Engineer: The target is TusD, a sulfurtransferase complex subunit from Colwelliaceae, with this sequence: MSVYTLVVTTPPHQNNTATALEFAQATLAAGHTINGIFFYRDGVLNASKLTAMPSDELQAISAFVKLNEDHQVPLHLCITAGEKRGLTDDQQTMNIHSAFTVSGLGEMVELSTNADKVIQL

The starting nanobody is: QVQLVESGGGLVQPGGSLRLSCAASGSTSSIFIMGWYRQAPGEQRESVASMLNDKPLYYADSVKGRFTISRDNAKNTVALQMNSLKPEDTAVYYCHAETLIGNEDYDYWGQGTQVTVSS

Folding the sequences together gives this model.
């Protein structure tokens, strides 16, 4: 049993994001824990309420939200990467899904310090 | 400011090994990511491997099981052990560092070192 931190740097439509979701699900099914998923660079787009994926493609955002809801996996969104990509927690604009916590890169470092393994897919 | 100096590149036959090293100097206490990128002629620069502080963070699928990133005891160096080298590993390899100062992150690049895998 190990504690994992996951780092996601790819947007919802890229295969690496699907791989990260499969890894997260398999990791939890194997009895390991995920102390957080940190969304950095283009990965912040996984938190956008404005993304619309065709129904016959992976619904990555809903899958990450399900990990949070069903397994209490924290979802951390990099504030600076989000702002650079038009994501804001401003209450009037609010385009970030509520399952995501807005965080800084210092949180990624802290998660990694408290984990046995850190992996970016 | 951070300065990065690579060493260890060269010509090697397929199946051979090389070890790249990168020494960081300057304001190194703010570095939180160090790693390696590569660029082959006519291609975009791609991430090869990286470390988040003392932990391996990322390996490209094409190098998993063959390359190992590590941090030397000096703490300001990162190394890439490249085993079972293939012609497709031929590229210029760049050391990369990412610093975090307050809420701002900055990228720094080395000059690159050539790795050529050829018979």
């Amino acid at each position: 049993m190990s504690v994992y931190t996951l780092v996601v740097t790819t947007p919802p439509h890229q295969n690496n994001t699907a791989t990260a979701l499969e890894f997260a699900q398999a990791t939890l099914a194997a009895g390991h824990t995920i102390n957080g998923i940190f969304f950095y660079r283009d990965g912040v787009l996984n938190a956008s309420k404005l993304t619309a994926m065709p129904s016959d493609e992976l619904q990555a955002i809903s899958a990450f939200v399900k990990l949070n809801e069903d397994h209490q996996v924290p979802l951390h969104l990099c504030i600076t990467a989000g702002e650079k990509r038009g994501l804001t927690d401003d209450q009037q604009t609010m385009n970030i899904h509520s399952a995501f916590t807005v965080s800084g890169l210092g949180e990624m470092v802290e998660l990694s310090t408290n984990a046995d393994k850190v992996i970016q897919l | 400011q951070v300065q990065l100096v690579e060493s260890g590149g060269g010509l090697v036959q397929p199946g051979g090994s090389l070890r790249l090293s990168c020494a960081a100097s300057g304001s190194t206490s703010s570095i939180f990511i160090m790693g390696w990128y590569r660029q082959a002629p006519g291609e975009q620069r791609e991430s090869v491997a990286s470390m988040l502080n003392d932990k391996p963070l990322y390996y490209a699928d094409s190098v998993k099981g063959r390359f190992t990133i590590s941090r030397d005891n000096a703490k300001n160096t990162v190394a890439l052990q490249m085993n079972s080298l293939k012609p497709e590993d031929t590229a210029v390899y760049y050391c990369h560092a990412e610093t975090l100062i307050g809420n701002e992150d900055y990228d720094y690049w080395g000059q690159g070192t050539q790795v050529t895998v050829s018979s």

Analyst: All structures and statements about binding here come from computation, and none has been checked by experiment.

Engineer: Numbering sequentially along each chain, the first variant changes the binder's tyrosine 58 to histidine in CDR2 and aspartate 105 to tryptophan in CDR3. What happens?

Analyst: Predicted affinity is far lower. In the starting binder, Tyr58 rests against the target's Gln120, while Asp105 hydrogen-bonds to the target's Tyr40 and touches its Leu105. The variant cannot be placed reliably, and either replacement could be responsible.

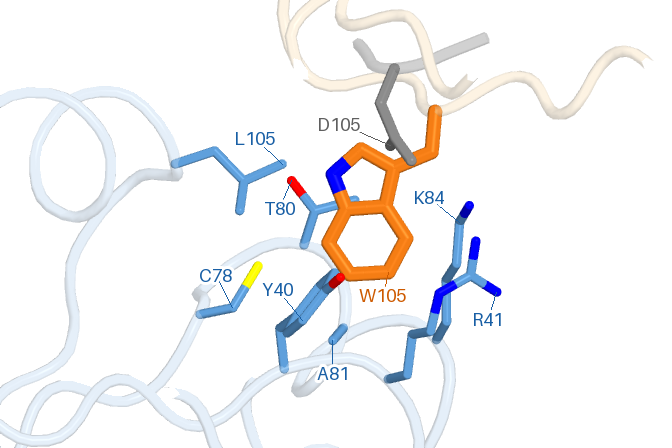
Aspartate 105 to tryptophan near the target's Tyr40, Thr80 and Leu105, with the old side chain gray, the new one orange and target residues blue. These views use one predicted model apiece and draw its polar contacts as dashes; a bond that most other predictions lack is treated as absent in the text.

Engineer: What about tyrosine 58 to isoleucine alone?

Analyst: Computed binding drops sharply, and again no dependable pose emerges. Isoleucine branches close to the backbone and may be poorly shaped to lie along the target's Gln120 as tyrosine does. The starting design remains the current lead.

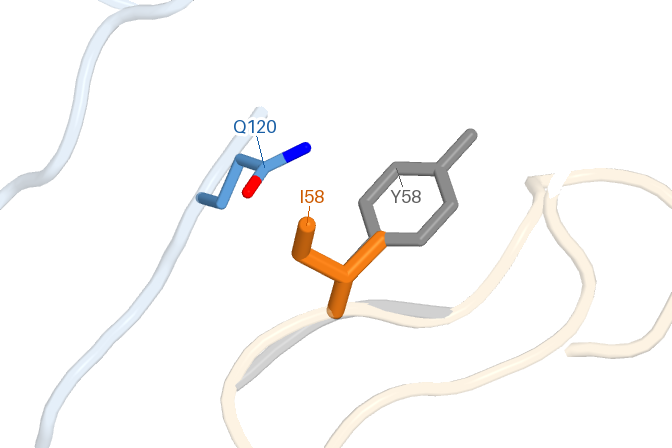
Tyrosine 58 to isoleucine, laid onto the earlier pose beside the target's Gln120.

Engineer: And next door, leucine 57 to methionine?

Analyst: That is predicted to strengthen binding, and it becomes the current lead. Like leucine, Met57 sits against the target's strand residues Val7, Val118 and Gln120, with a backbone-to-backbone hydrogen bond to Gln120. The binder's Lys55 now also meets the target's Val118. A flexible, unbranched side chain may settle better into this largely nonpolar patch.

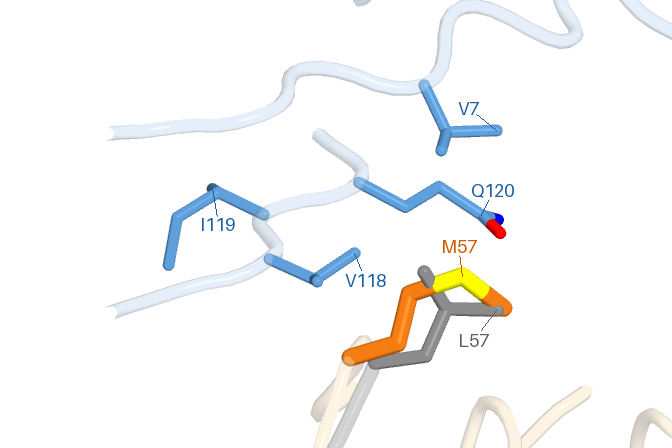
Leucine 57 to methionine among the target's Val7, Val118 and Gln120.

Engineer: Suppose we combine lysine 55 to alanine in CDR2 with aspartate 105 to histidine.

Analyst: The pair ranks far below the current lead. Lys55 hydrogen-bonds to the backbone of the target's Ser112 and leans on its Val118, whereas alanine only grazes Val118. His105 keeps the aspartate's contacts, and the binder's Asn53 gains a hydrogen bond to Ser112, but its Asp107 loses a salt bridge to the target's Arg41. The lost polar links probably matter, though the replacements cannot be judged separately.

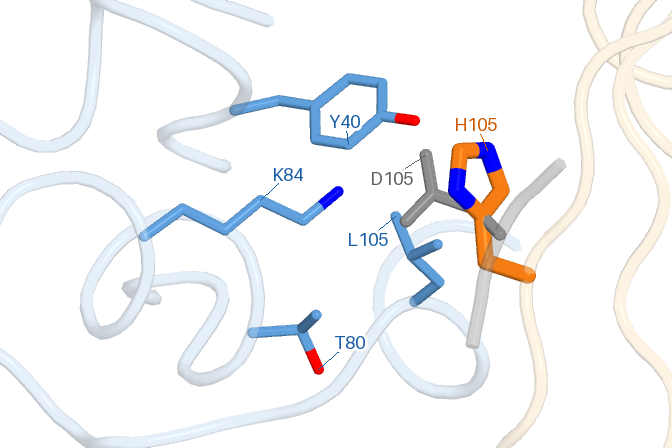
Aspartate 105 to histidine near the target's Tyr40 and Leu105.

Engineer: How does glutamate 98 to arginine in CDR3 fare?

Analyst: It is predicted to weaken binding greatly. Glu98 hydrogen-bonds to the target's Tyr40 and forms a salt bridge with its Arg41. Arginine gives up both and brings a positive charge close to Arg41, so repulsion is the likely cause. The pose shifts too, and the binder's Tyr58 comes away from the target's Gln120.

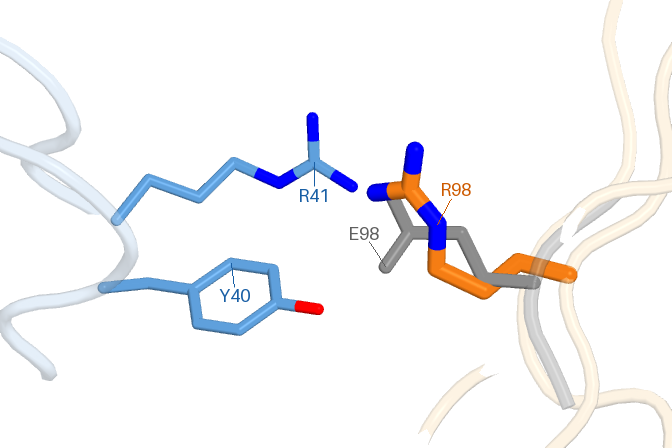
Glutamate 98 to arginine beside the target's Tyr40 and Arg41.

Engineer: Staying in CDR3, what does leucine 100 to methionine do?

Analyst: Computed binding goes up, so Met100 joins Met57 in the current lead. Leucine contacts the target's helical Leu105, and methionine extends to Gly106 as well. Glycine leaves room that a longer nonpolar side chain can plausibly fill. The gain comes even though the binder's Phe32 loses touch with the target's Met108.

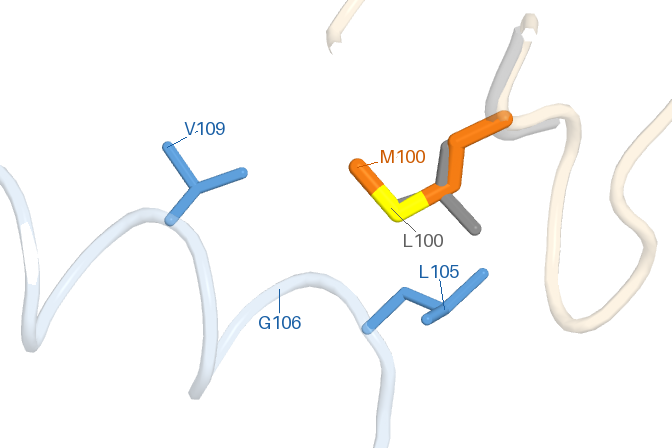
Leucine 100 to methionine against the target's Leu105 and Gly106.

Engineer: Take leucine 52 to alanine together with tyrosine 58 to phenylalanine, both in CDR2.

Analyst: Predicted affinity is much lower. Leu52 nestles against the target's Met108 and Ser112, which alanine hardly reaches, while Phe58 retains the contact with the target's Gln120. New links from the binder's Asn53 to the target's Thr113, and from its Asp105 to the target's Lys84, do not compensate. Lost packing at position 52 is a reasonable suspect, but neither replacement is tested alone.

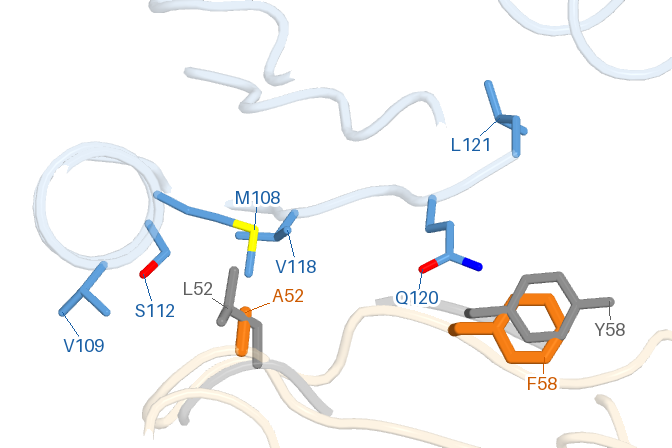
Leucine 52 to alanine and tyrosine 58 to phenylalanine, with the target's Met108, Ser112 and Gln120.

Engineer: What if we change tyrosine 58 to methionine?

Analyst: The ranking is essentially unchanged. Met58 lies along the target's Gln120 as tyrosine does, and the binder's Phe32 regains the target's Met108. An aromatic ring seems dispensable here, provided the side chain can follow that surface. The current lead keeps Tyr58.

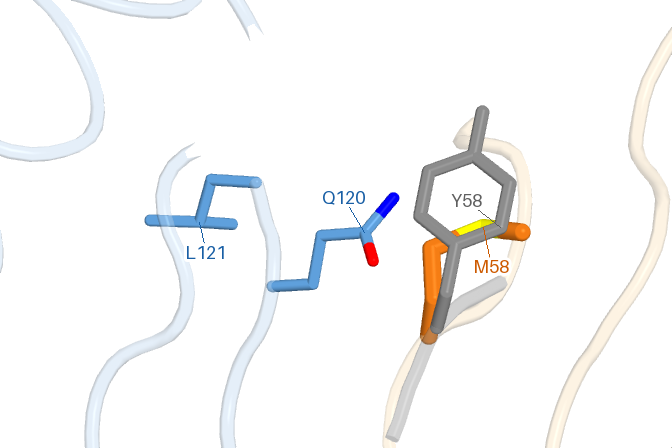
Tyrosine 58 to methionine beside the target's Gln120 and Leu121.

Engineer: And aspartate 107 to glutamate in CDR3?

Analyst: Computed binding holds about level. Both acids form a salt bridge with the target's Arg41, which suggests the pairing tolerates some extra length. Asp107 stays.

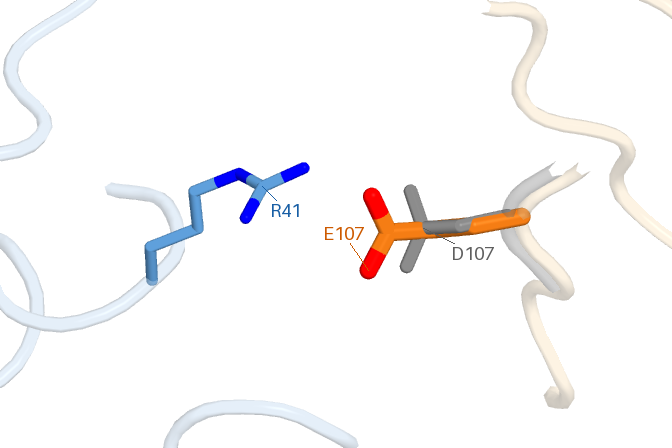
Aspartate 107 to glutamate facing the target's Arg41.

Engineer: What comes of phenylalanine 32 to leucine in CDR1 plus glutamate 98 to glycine?

Analyst: Together they are predicted to weaken binding severely. In the current lead, Phe32 covers the target's Leu105 and Val109, and Glu98 engages its Tyr40 and Arg41. The variant has no trustworthy pose. It shrinks a hydrophobic contact and removes a charge at once, so the share of each is unknown.

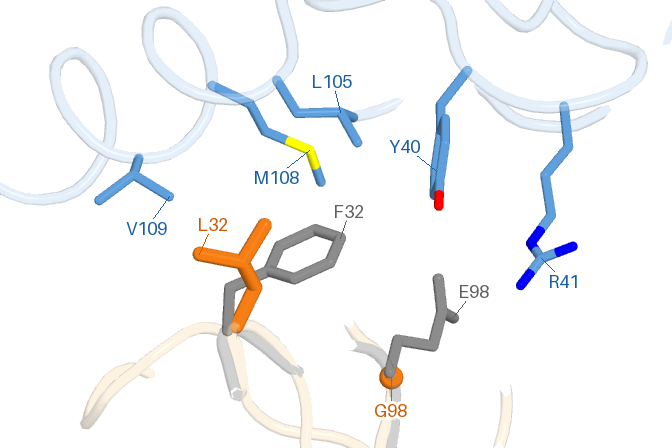
Phenylalanine 32 to leucine and glutamate 98 to glycine, laid onto the earlier pose near the target's Tyr40, Arg41, Leu105 and Val109.

Engineer: Consider proline 56 to alanine in CDR2 with aspartate 105 to phenylalanine.

Analyst: This variant ranks much lower. Proline and alanine alike only brush the target's Val118. Phe105 trades the hydrogen bond to the target's Tyr40 for packing against its Tyr40, Cys78, Thr80 and Leu105. The binder's Phe32 picks up the target's Tyr40 and Met108 but leaves Val109. These contacts don't explain the drop; the new ring may crowd the site, or losing proline may loosen CDR2.

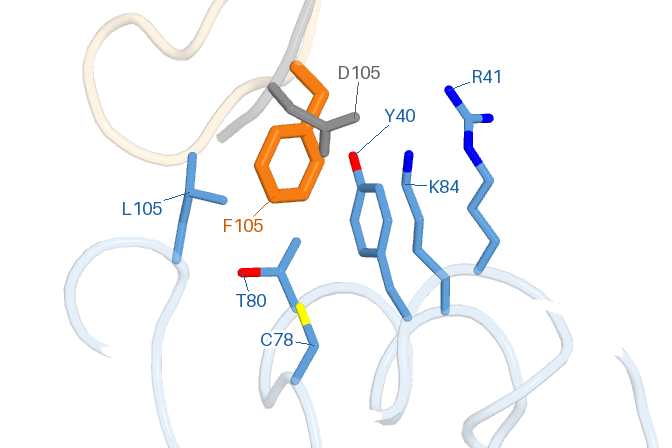
Aspartate 105 to phenylalanine among the target's Tyr40, Cys78, Thr80 and Leu105.

Engineer: How about methionine 57 to isoleucine?

Analyst: Computed binding goes down steeply, with no reliable placement of the binder. Methionine and leucine both fit against the target's Val7, Val118 and Gln120, so being hydrophobic is apparently not enough. Isoleucine's branch next to the backbone may disturb that fit or the backbone hydrogen bond to Gln120.

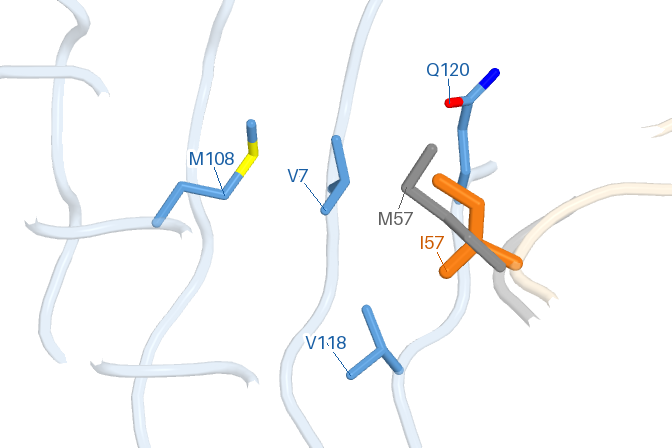
Methionine 57 to isoleucine near the target's Val7, Val118 and Gln120.

Engineer: In CDR3, what about asparagine 103 to aspartate with aspartate 105 to alanine?

Analyst: Predicted affinity is higher, and both replacements enter the current lead. Asp103 preserves the asparagine's backbone hydrogen bond to the target's Thr80 and adds contact with its Ile79. Ala105 gives up the hydrogen bond to the target's Tyr40, only skimming that residue and the target's Leu105. The binder's Glu104 now meets the target's Thr80, and its Phe32 recovers the target's Met108. A small residue at 105 may let the loop settle closer, though the credit belongs to the pair.

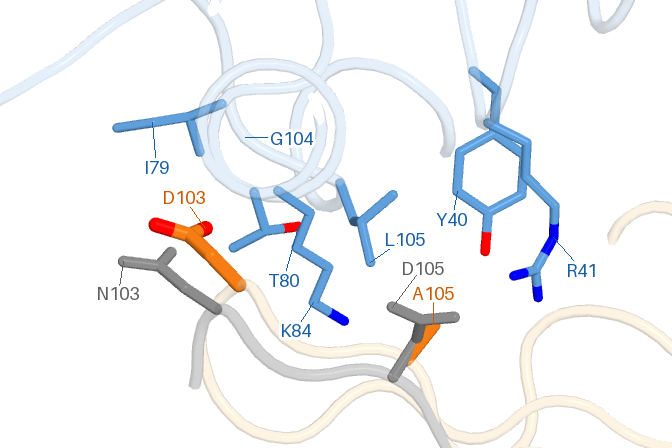
Asparagine 103 to aspartate and aspartate 105 to alanine, with the target's Tyr40, Ile79, Thr80 and Leu105.

Engineer: With that altered loop, how does glutamate 98 to arginine do?

Analyst: It again ranks far lower, this time without a credible pose. Glu98 still pairs with the target's Tyr40 and Arg41 in the current lead, so the result supports a need for negative charge there.

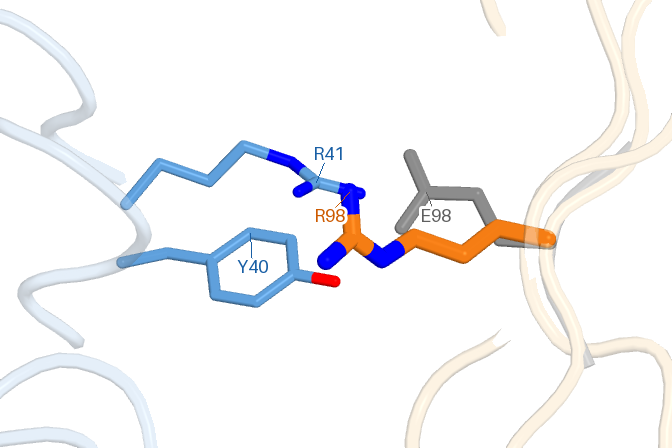
Glutamate 98 to arginine, laid onto the earlier pose by the target's Tyr40 and Arg41.

Engineer: Does lysine 55 to arginine make a difference?

Analyst: It is predicted to weaken binding. Lys55 now hydrogen-bonds to the target's backbone at Ser112 and Ala115 and rests on its Val118. Arginine adds a hydrogen bond to the backbone of the target's Asp116 but loses the Val118 packing. That nonpolar contact may be worth more than the added bond, and Lys55 stays.

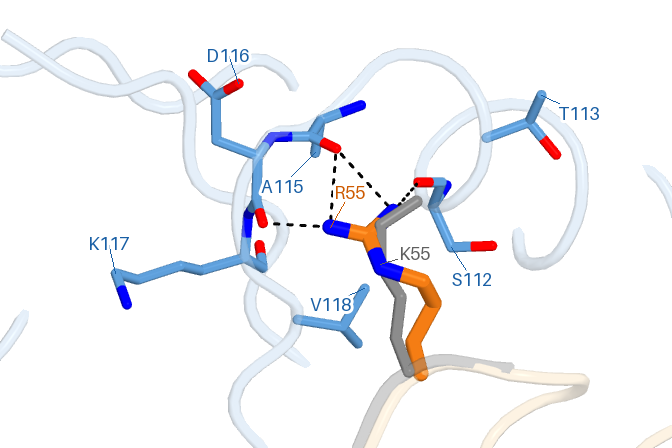
Lysine 55 to arginine near the target's Ser112, Ala115, Asp116 and Val118.

Engineer: And tyrosine 58 to methionine on this background?

Analyst: Predicted affinity is about the same. Methionine again takes over the contact with the target's Gln120, and the binder's Lys55 gains contact with the target's Asp116, without clear benefit. Tyr58 is retained.

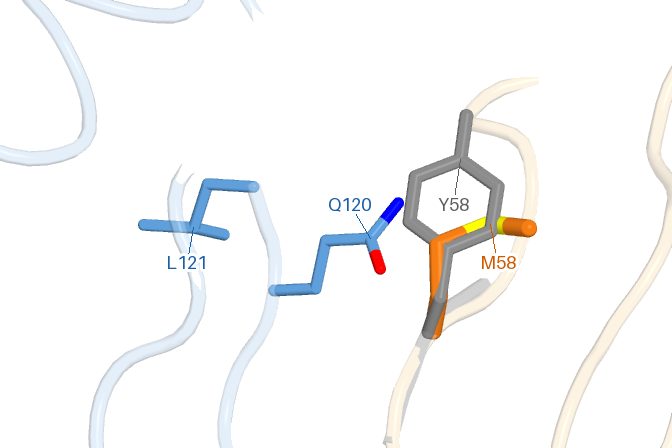
Tyrosine 58 to methionine alongside the target's Gln120 and Leu121.

Engineer: Which design is best overall?

Analyst: The current lead, carrying Met57, Met100, Asp103 and Ala105. It ranks far above the start, and its interface is predicted with confidence. Its sequence is: QVQLVESGGGLVQPGGSLRLSCAASGSTSSIFIMGWYRQAPGEQRESVASMLNDKPMYYADSVKGRFTISRDNAKNTVALQMNSLKPEDTAVYYCHAETMIGDEAYDYWGQGTQVTVSS

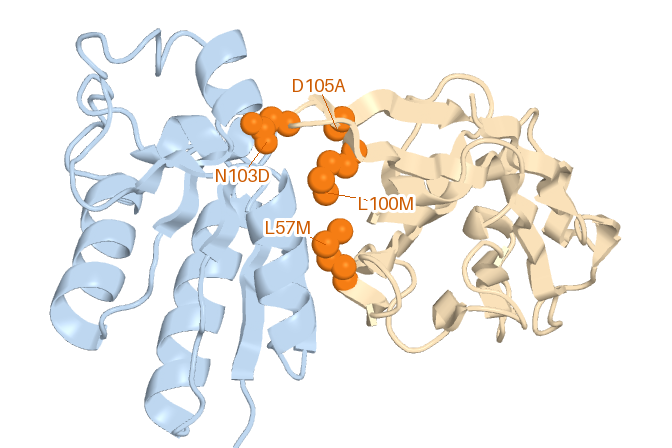
The whole final complex, with the target pale blue, the binder pale orange and side chains that differ from the start as orange spheres.

Engineer: What does this target want from a binder?

Analyst: The predictions favor nonpolar cover for the target's helix from Leu105 to Ser112, supplied by the binder's Phe32, Leu52 and Met100. Along the target's Val118 and Gln120, they favor methionine at binder position 57 with its backbone hydrogen bond, tyrosine or methionine at 58, and lysine at 55 reaching the nearby target backbone.

They also favor acids facing the target's Arg41: glutamate at binder position 98 and either acid at 107. The binder's Asp103 and Ala105 do well as a pair, with Asp103 against the target's Ile79 and Thr80, and the binder's Glu104 forming a salt bridge to the target's Lys84.

The predictions argue against arginine at binder positions 98 and 55, and isoleucine at 57 or 58. Rings at 105 and smaller residues at 32, 52, 55 or 56 also warrant caution, although those appear only alongside another replacement.